The target is a DUF1878 family protein from Peribacillus.

Target sequence: MNQEEKIKELEYELFLLKHAFFKLQASMAPNLKSRYYELLSHGFTEQEVSELDRFFMWVYGTKNYPTKEEMRKKMADIKNMEMEELHIASVKKILLAYQADGVFPVIDFILEDFQNVDVNTEK

Starting nanobody sequence, with each chain numbered sequentially: EVQLVESGGGVVQPGGSLRLSCAASGFTFSDYVIYWYRQAAGIERELIASILSDGNPFYVDSVKGRFTISRDNSENTMYLQMNSLRAEDTGLYYCARDKDTNSFTSNSDLYWGQGTLVTVSS

Predicted starting complex, target first:
Amino acid sequence: MNQEEKIKELEYELFLLKHAFFKLQASMAPNLKSRYYELLSHGFTEQEVSELDRFFMWVYGTKNYPTKEEMRKKMADIKNMEMEELHIASVKKILLAYQADGVFPVIDFILEDFQNVDVNTEK
Amino acid sequence: EVQLVESGGGVVQPGGSLRLSCAASGFTFSDYVIYWYRQAAGIERELIASILSDGNPFYVDSVKGRFTISRDNSENTMYLQMNSLRAEDTGLYYCARDKDTNSFTSNSDLYWGQGTLVTVSS
């Protein structure tokens, strides 16, 4: 089996695993707040996660706290998508998952501008 | 001109230690957040640690507890102490900074050093 065929097999196995995991999560842990779950669910690549994490470190170090609109735009830019394609409720879900992991204390300050955003209206 | 020069890379055995340096020139070092990235063969550069202008560090999970980042603003130098090294730590290690202090710089636009090679092998 050549390397390209092996990669395709691994990608399919990952696809099956992701779908089984999301079904299990929905059934047994619907209120899970996990950074890696949300990143996986939104299709973040390794490079996109790295840049998002670096952005959070930068915000904390410079105290240039984004508004919720600025945070939405930054996350959309990192994912190379239009801001309108990334719902503000999804942005808040990702931030809440980061908050729950507790790795970036800056998230608490960013979330102050999200108090009126309802994460449950998205379906 | 802005320069970042990494040094201190080498070959070590698993469980060993290595200390990297990033010498900076051409800018006010103390004003900047400085980053350490690494790149293993066949993959993109990954952030591993950063150090704020006031000396506060941040680490990714895979190195937390094993690596220590520090800075000496009087010497314009950032350091990375790497302990309990593993084969997966093998790679080219880069330091980097943002273009300026007032705006976040995307990865493609960071000012990068040339890198120093770390090889962890028995």

All structures and outcomes here are computed predictions, and none has been measured.

The starting nanobody is the first template, the design a mutant must beat. Its Thr105, in CDR3, makes a backbone hydrogen bond to target Arg54. What does Thr105→Ser do?

Prediction: The mutant is expected to bind about as well, so the template stays. Serine keeps the bond, probably because a backbone contact has no need of threonine's methyl group.

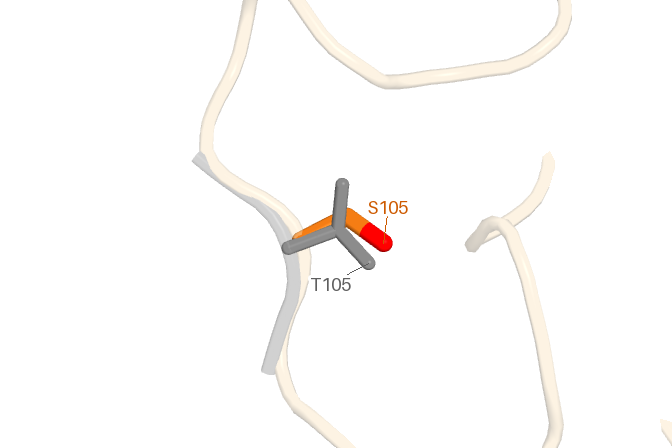
Thr105→Ser is shown with the old side chain gray and the new one orange; target residues, blue in other close-ups, are too distant to appear. Throughout, dashed lines are the polar contacts of just the one model drawn; the text goes by what most predictions agree on, which may be fewer bonds.

Binder Phe104, in CDR3, rests against target Glu51, Arg54, Phe55, Trp58 and Lys74. How does Phe104→Pro fare?

Prediction: A far weaker binder is expected, and the change is dropped. The mutant cannot be placed reliably on the target. Proline removes the aromatic ring and constrains the backbone, and either could be responsible.

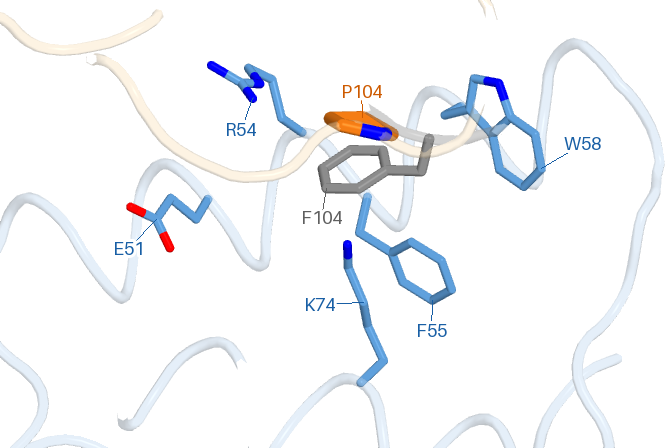
Phe104→Pro is shown with target Glu51, Arg54, Phe55, Trp58 and Lys74.

Binder Pro57, in CDR2, has no consistent target contact, while Ser103, in CDR3, grazes target Trp58. What follows from Pro57→Thr together with Ser103→Thr?

Prediction: This mutant is expected to be a stronger binder and becomes the template. Contacts at both positions stay as they were, but binder Ser53 gains a hydrogen bond to the backbone of target Gly61, and binder Phe58 meets target Pro105. The loops may settle differently, though neither change can be credited alone.

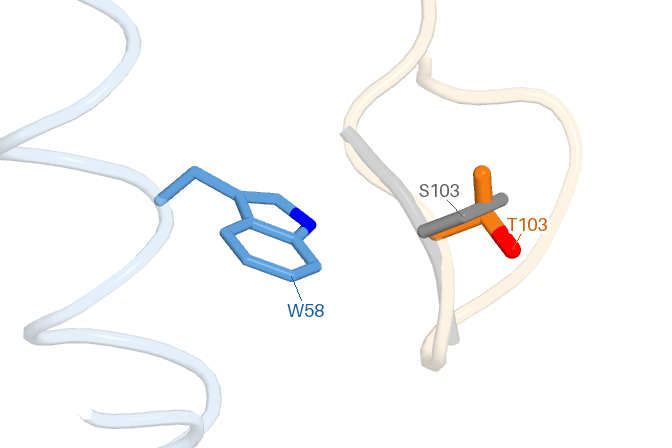
Ser103→Thr is shown with target Trp58.

In this template, binder Phe104 lies against target Arg54, Phe55, Trp58 and Lys74, and the backbone of binder Thr105 bonds to that arginine. What happens when Phe104→Pro and Thr105→Ser are combined?

Prediction: The expected result is a much weaker binder with no dependable pose, so neither change is kept. Proline is the likely cause, since it was damaging alone and serine was neutral.

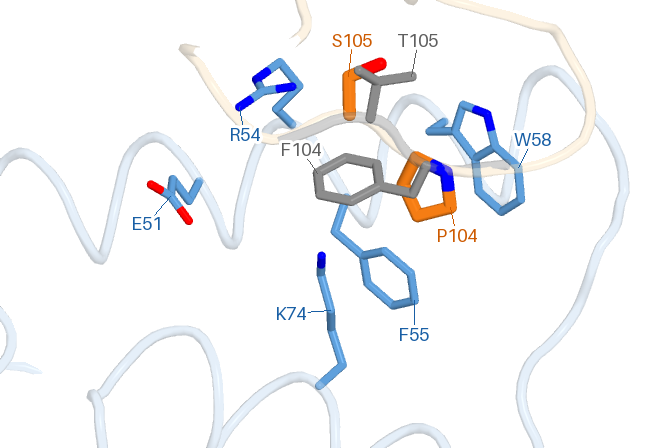
Phe104→Pro and Thr105→Ser are shown with target Glu51, Arg54, Phe55, Trp58 and Lys74.

Binder Thr105 still makes its backbone hydrogen bond to target Arg54. How does Thr105→Ser alone compare with the present template?

Prediction: Expected binding is essentially unchanged, and the template stands. The backbone bond persists, and binder Asn107 gains a hydrogen bond to target Arg54 without evident benefit.

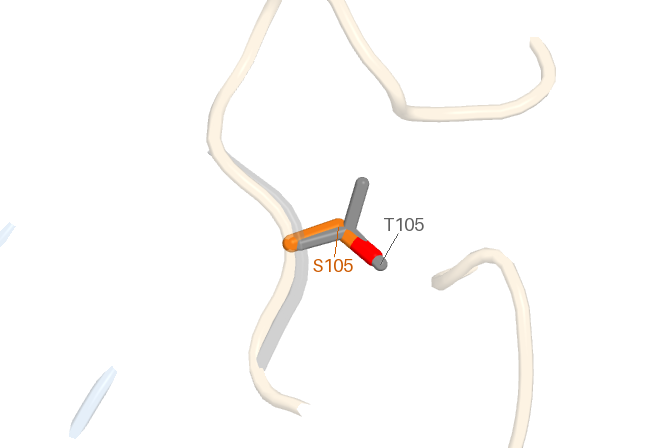
Thr105→Ser is shown with no target residue near enough to draw.

Binder Asn107, in CDR3, has a backbone hydrogen bond to target Glu51 in the template. What is the effect of Asn107→Asp?

Prediction: Neither a stronger nor a weaker binder is expected, and asparagine stays. The aspartate forms a salt bridge with target Arg54 but also sits near the negative Glu51, so attraction and repulsion may cancel.

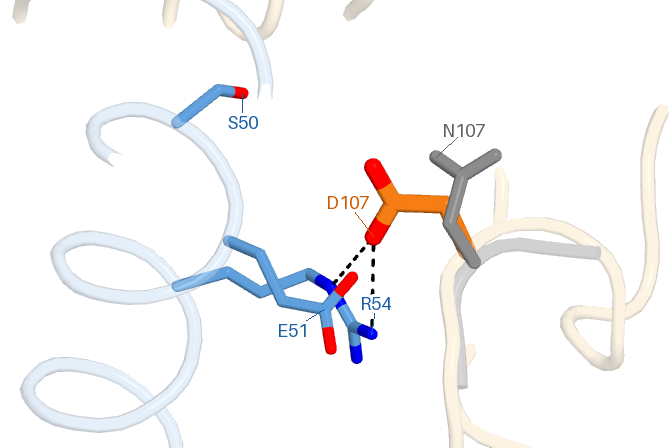
Asn107→Asp is shown with target Ser50, Glu51 and Arg54.

The ring of binder Phe104 contacts target Arg54, Phe55, Trp58 and Lys74. What does Phe104→Pro do by itself in this template?

Prediction: The mutant is expected to be a far weaker binder and is set aside. No reliable pose emerges even with Thr105 intact, which supports blaming proline in the double mutant.

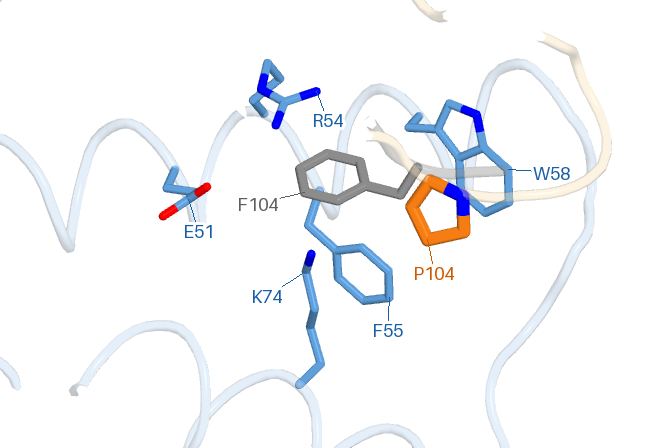
Phe104→Pro appears beside target Glu51, Arg54, Phe55, Trp58 and Lys74.

Binder Leu110, in CDR3, leans on target Arg54, part of the patch that binder Phe104 covers. What comes of pairing Phe104→Tyr with Leu110→Tyr?

Prediction: A much weaker binder is expected, and both changes are discarded. The binding geometry is too uncertain to assign contacts. A buried hydroxyl at 104 or crowding at 110 could be at fault, but this mutant cannot separate them.

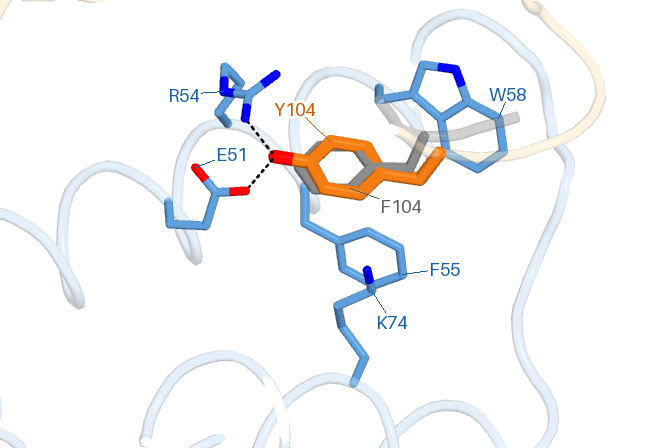
Phe104→Tyr is shown with target Glu51, Arg54, Phe55, Trp58 and Lys74.

Binder Phe104 touches the target's aromatic Phe55 and Trp58 as well as Arg54 and Lys74. How does Phe104→Ile perform?

Prediction: Isoleucine is expected to give a far weaker binder, so phenylalanine remains. The mutant has no trustworthy placement. Hydrophobicity alone seems insufficient, perhaps because a short, branched side chain cannot cover the surface that a flat ring does.

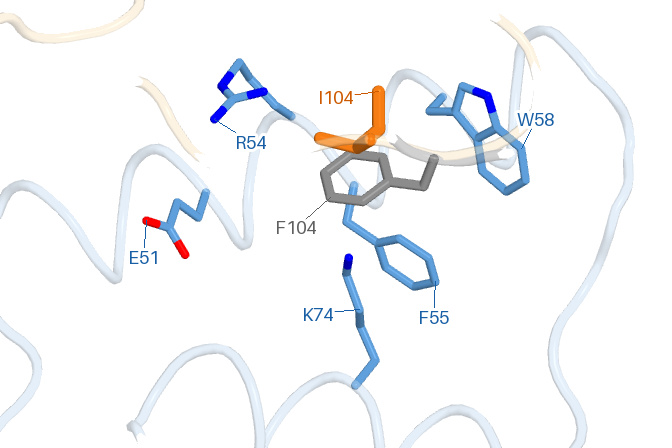
Phe104→Ile is shown with target Glu51, Arg54, Phe55, Trp58 and Lys74.

Binder Asn102, in CDR3, only brushes target Trp58 and Asn64. What does Asn102→Ile bring?

Prediction: The mutant is expected to be a comparable binder, and the template is retained. Isoleucine skims the same two residues, probably burying too little surface for its hydrophobicity to matter.

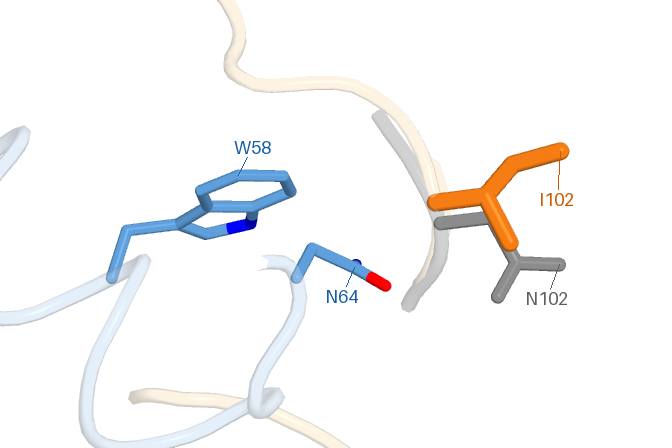
Asn102→Ile is shown with target Trp58 and Asn64.

Binder Ser50, in CDR2, lightly touches target Met57, while binder Phe104 sits against target Arg54, Phe55, Trp58 and Lys74. What results from Ser50→Asp plus Phe104→Leu?

Prediction: The pair is expected to make a far weaker binder and is not carried forward. No pose is convincing. Losing the ring would fit the other results at 104, but a charge beside the nonpolar Met57 could also contribute.

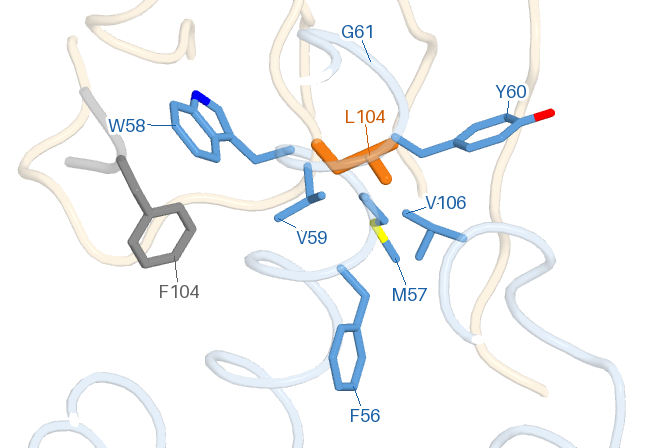
Phe104→Leu is shown with the mutant laid onto the template's pose, alongside target Phe56, Met57, Trp58, Val59, Tyr60, Gly61 and Val106.

Binder Leu52, in CDR2, lies against target Met57, Tyr60 and Gly61. How does Leu52→Thr fare?

Prediction: A stronger binder is expected, and this mutant becomes the template. Thr52 keeps only the Gly61 contact. Binder Asn56 now meets target Tyr60, and binder Phe58 leaves Tyr60 and gains target Asp53 and Val103. Binder Leu47 loses target Met57, and binder Ser53 loses its bond to Gly61. The smaller side chain may let CDR2 seat more comfortably.

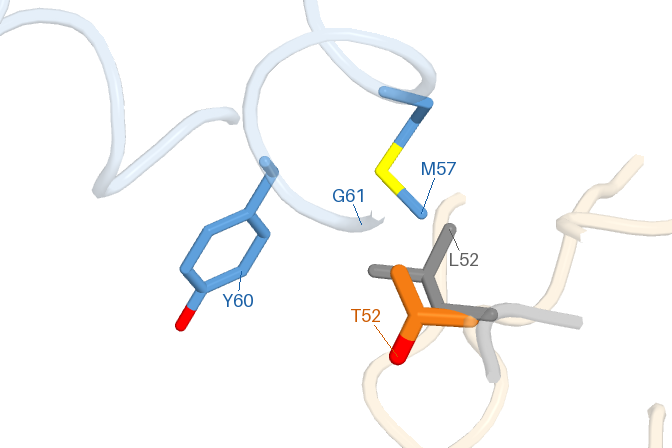
Leu52→Thr is shown with target Met57, Tyr60 and Gly61.

Binder Phe58 now nestles against Asp53, Met57, Val103 and Phe104, all of the target. What does Phe58→Tyr do?

Prediction: Binding is expected to stay level, so the change is not adopted. Tyrosine preserves those contacts and adds a hydrogen bond to target Asp53, which may only repay the cost of taking both groups out of water.

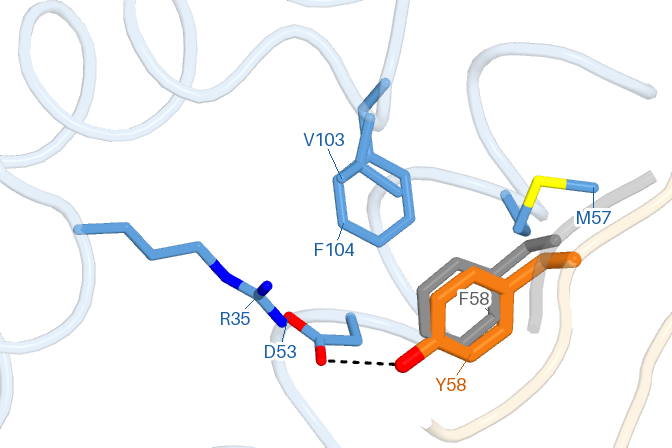
Phe58→Tyr is shown with target Arg35, Asp53, Met57, Val103 and Phe104.

Binder Asn102 remains in glancing contact with target Trp58 and Asn64. What is the effect of Asn102→Lys?

Prediction: The lysine mutant is expected to be a stronger binder and takes over as template. Lys102 touches the same residues just as lightly. Elsewhere, binder Leu47 gains a backbone hydrogen bond to target Ser50, while binder Tyr37 loses its hydrogen bond and packing with target Arg54. These contacts do not readily explain the gain.

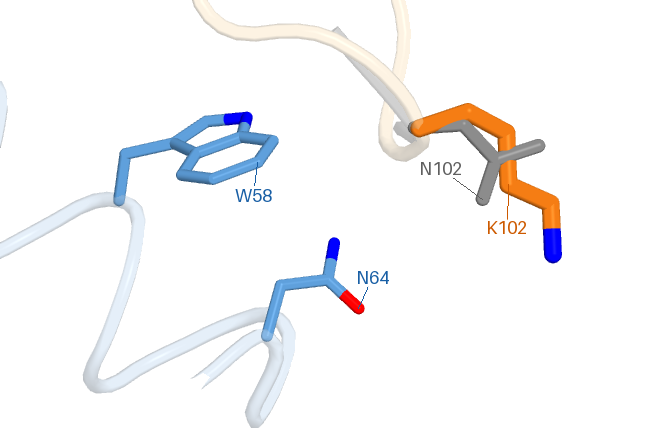
Asn102→Lys is shown with target Trp58 and Asn64.

Binder Val33, in CDR1, presses on target Met57, and binder Asp54, in CDR2, just reaches target Lys63. What happens with Val33→Ala and Asp54→Ser together?

Prediction: This mutant is expected to be a far weaker binder, and the template holds. Neither new residue maintains a target contact, although binder Tyr37 regains its hydrogen bond to target Arg54. Lost packing on Met57, lost attraction to Lys63, or both may be responsible.

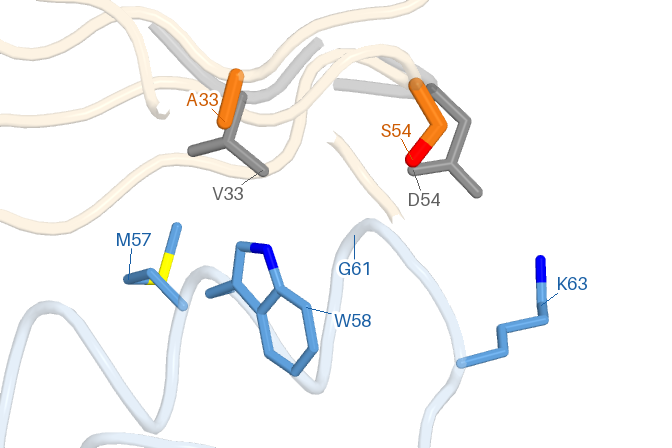
Val33→Ala and Asp54→Ser are shown with target Met57, Trp58, Gly61 and Lys63.

The best design overall carries Leu52→Thr, Pro57→Thr, Asn102→Lys and Ser103→Thr. It is expected to be a far stronger binder than the starting nanobody, and its interface is modelled with moderate confidence.

Final sequence: EVQLVESGGGVVQPGGSLRLSCAASGFTFSDYVIYWYRQAAGIERELIASITSDGNTFYVDSVKGRFTISRDNSENTMYLQMNSLRAEDTGLYYCARDKDTKTFTSNSDLYWGQGTLVTVSS

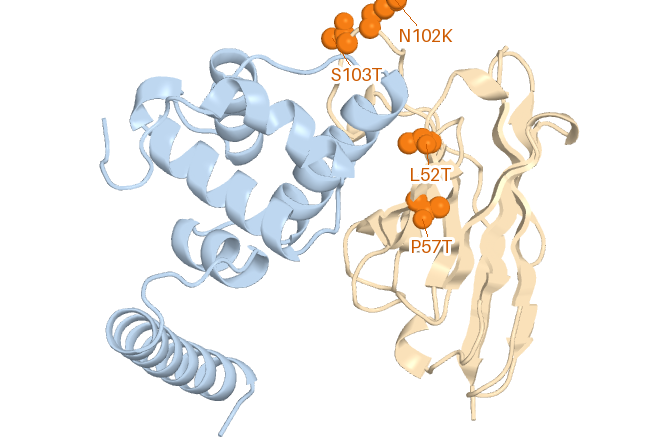
The whole final complex is shown with the target pale blue, the binder pale orange and the side chains that differ from the start as orange spheres.

Against this target, the predictions favor keeping phenylalanine at binder position 104, on the patch around target Arg54, Phe55 and Trp58. Target Arg54 is a hub, taking a salt bridge from binder Asp98, hydrogen bonds from binder Asn107 and the Thr105 backbone, and packing from binder Tyr35 and Leu110. Target Met57 is covered by binder Val33, Ser50 and Phe58. The framework contributes too, with binder Asp61 pairing with target Arg35 and Tyr36.

On the binder, the predictions prefer the compact threonine to leucine at 52, lysine at 102, and threonines at 57 and 103, which were tested only together. They tolerate serine at 105, aspartate at 107 and either phenylalanine or tyrosine at 58, so an added polar bond is not automatically a gain. They argue against proline or isoleucine at 104, and against the pairs Phe104→Tyr with Leu110→Tyr, Ser50→Asp with Phe104→Leu, and Val33→Ala with Asp54→Ser.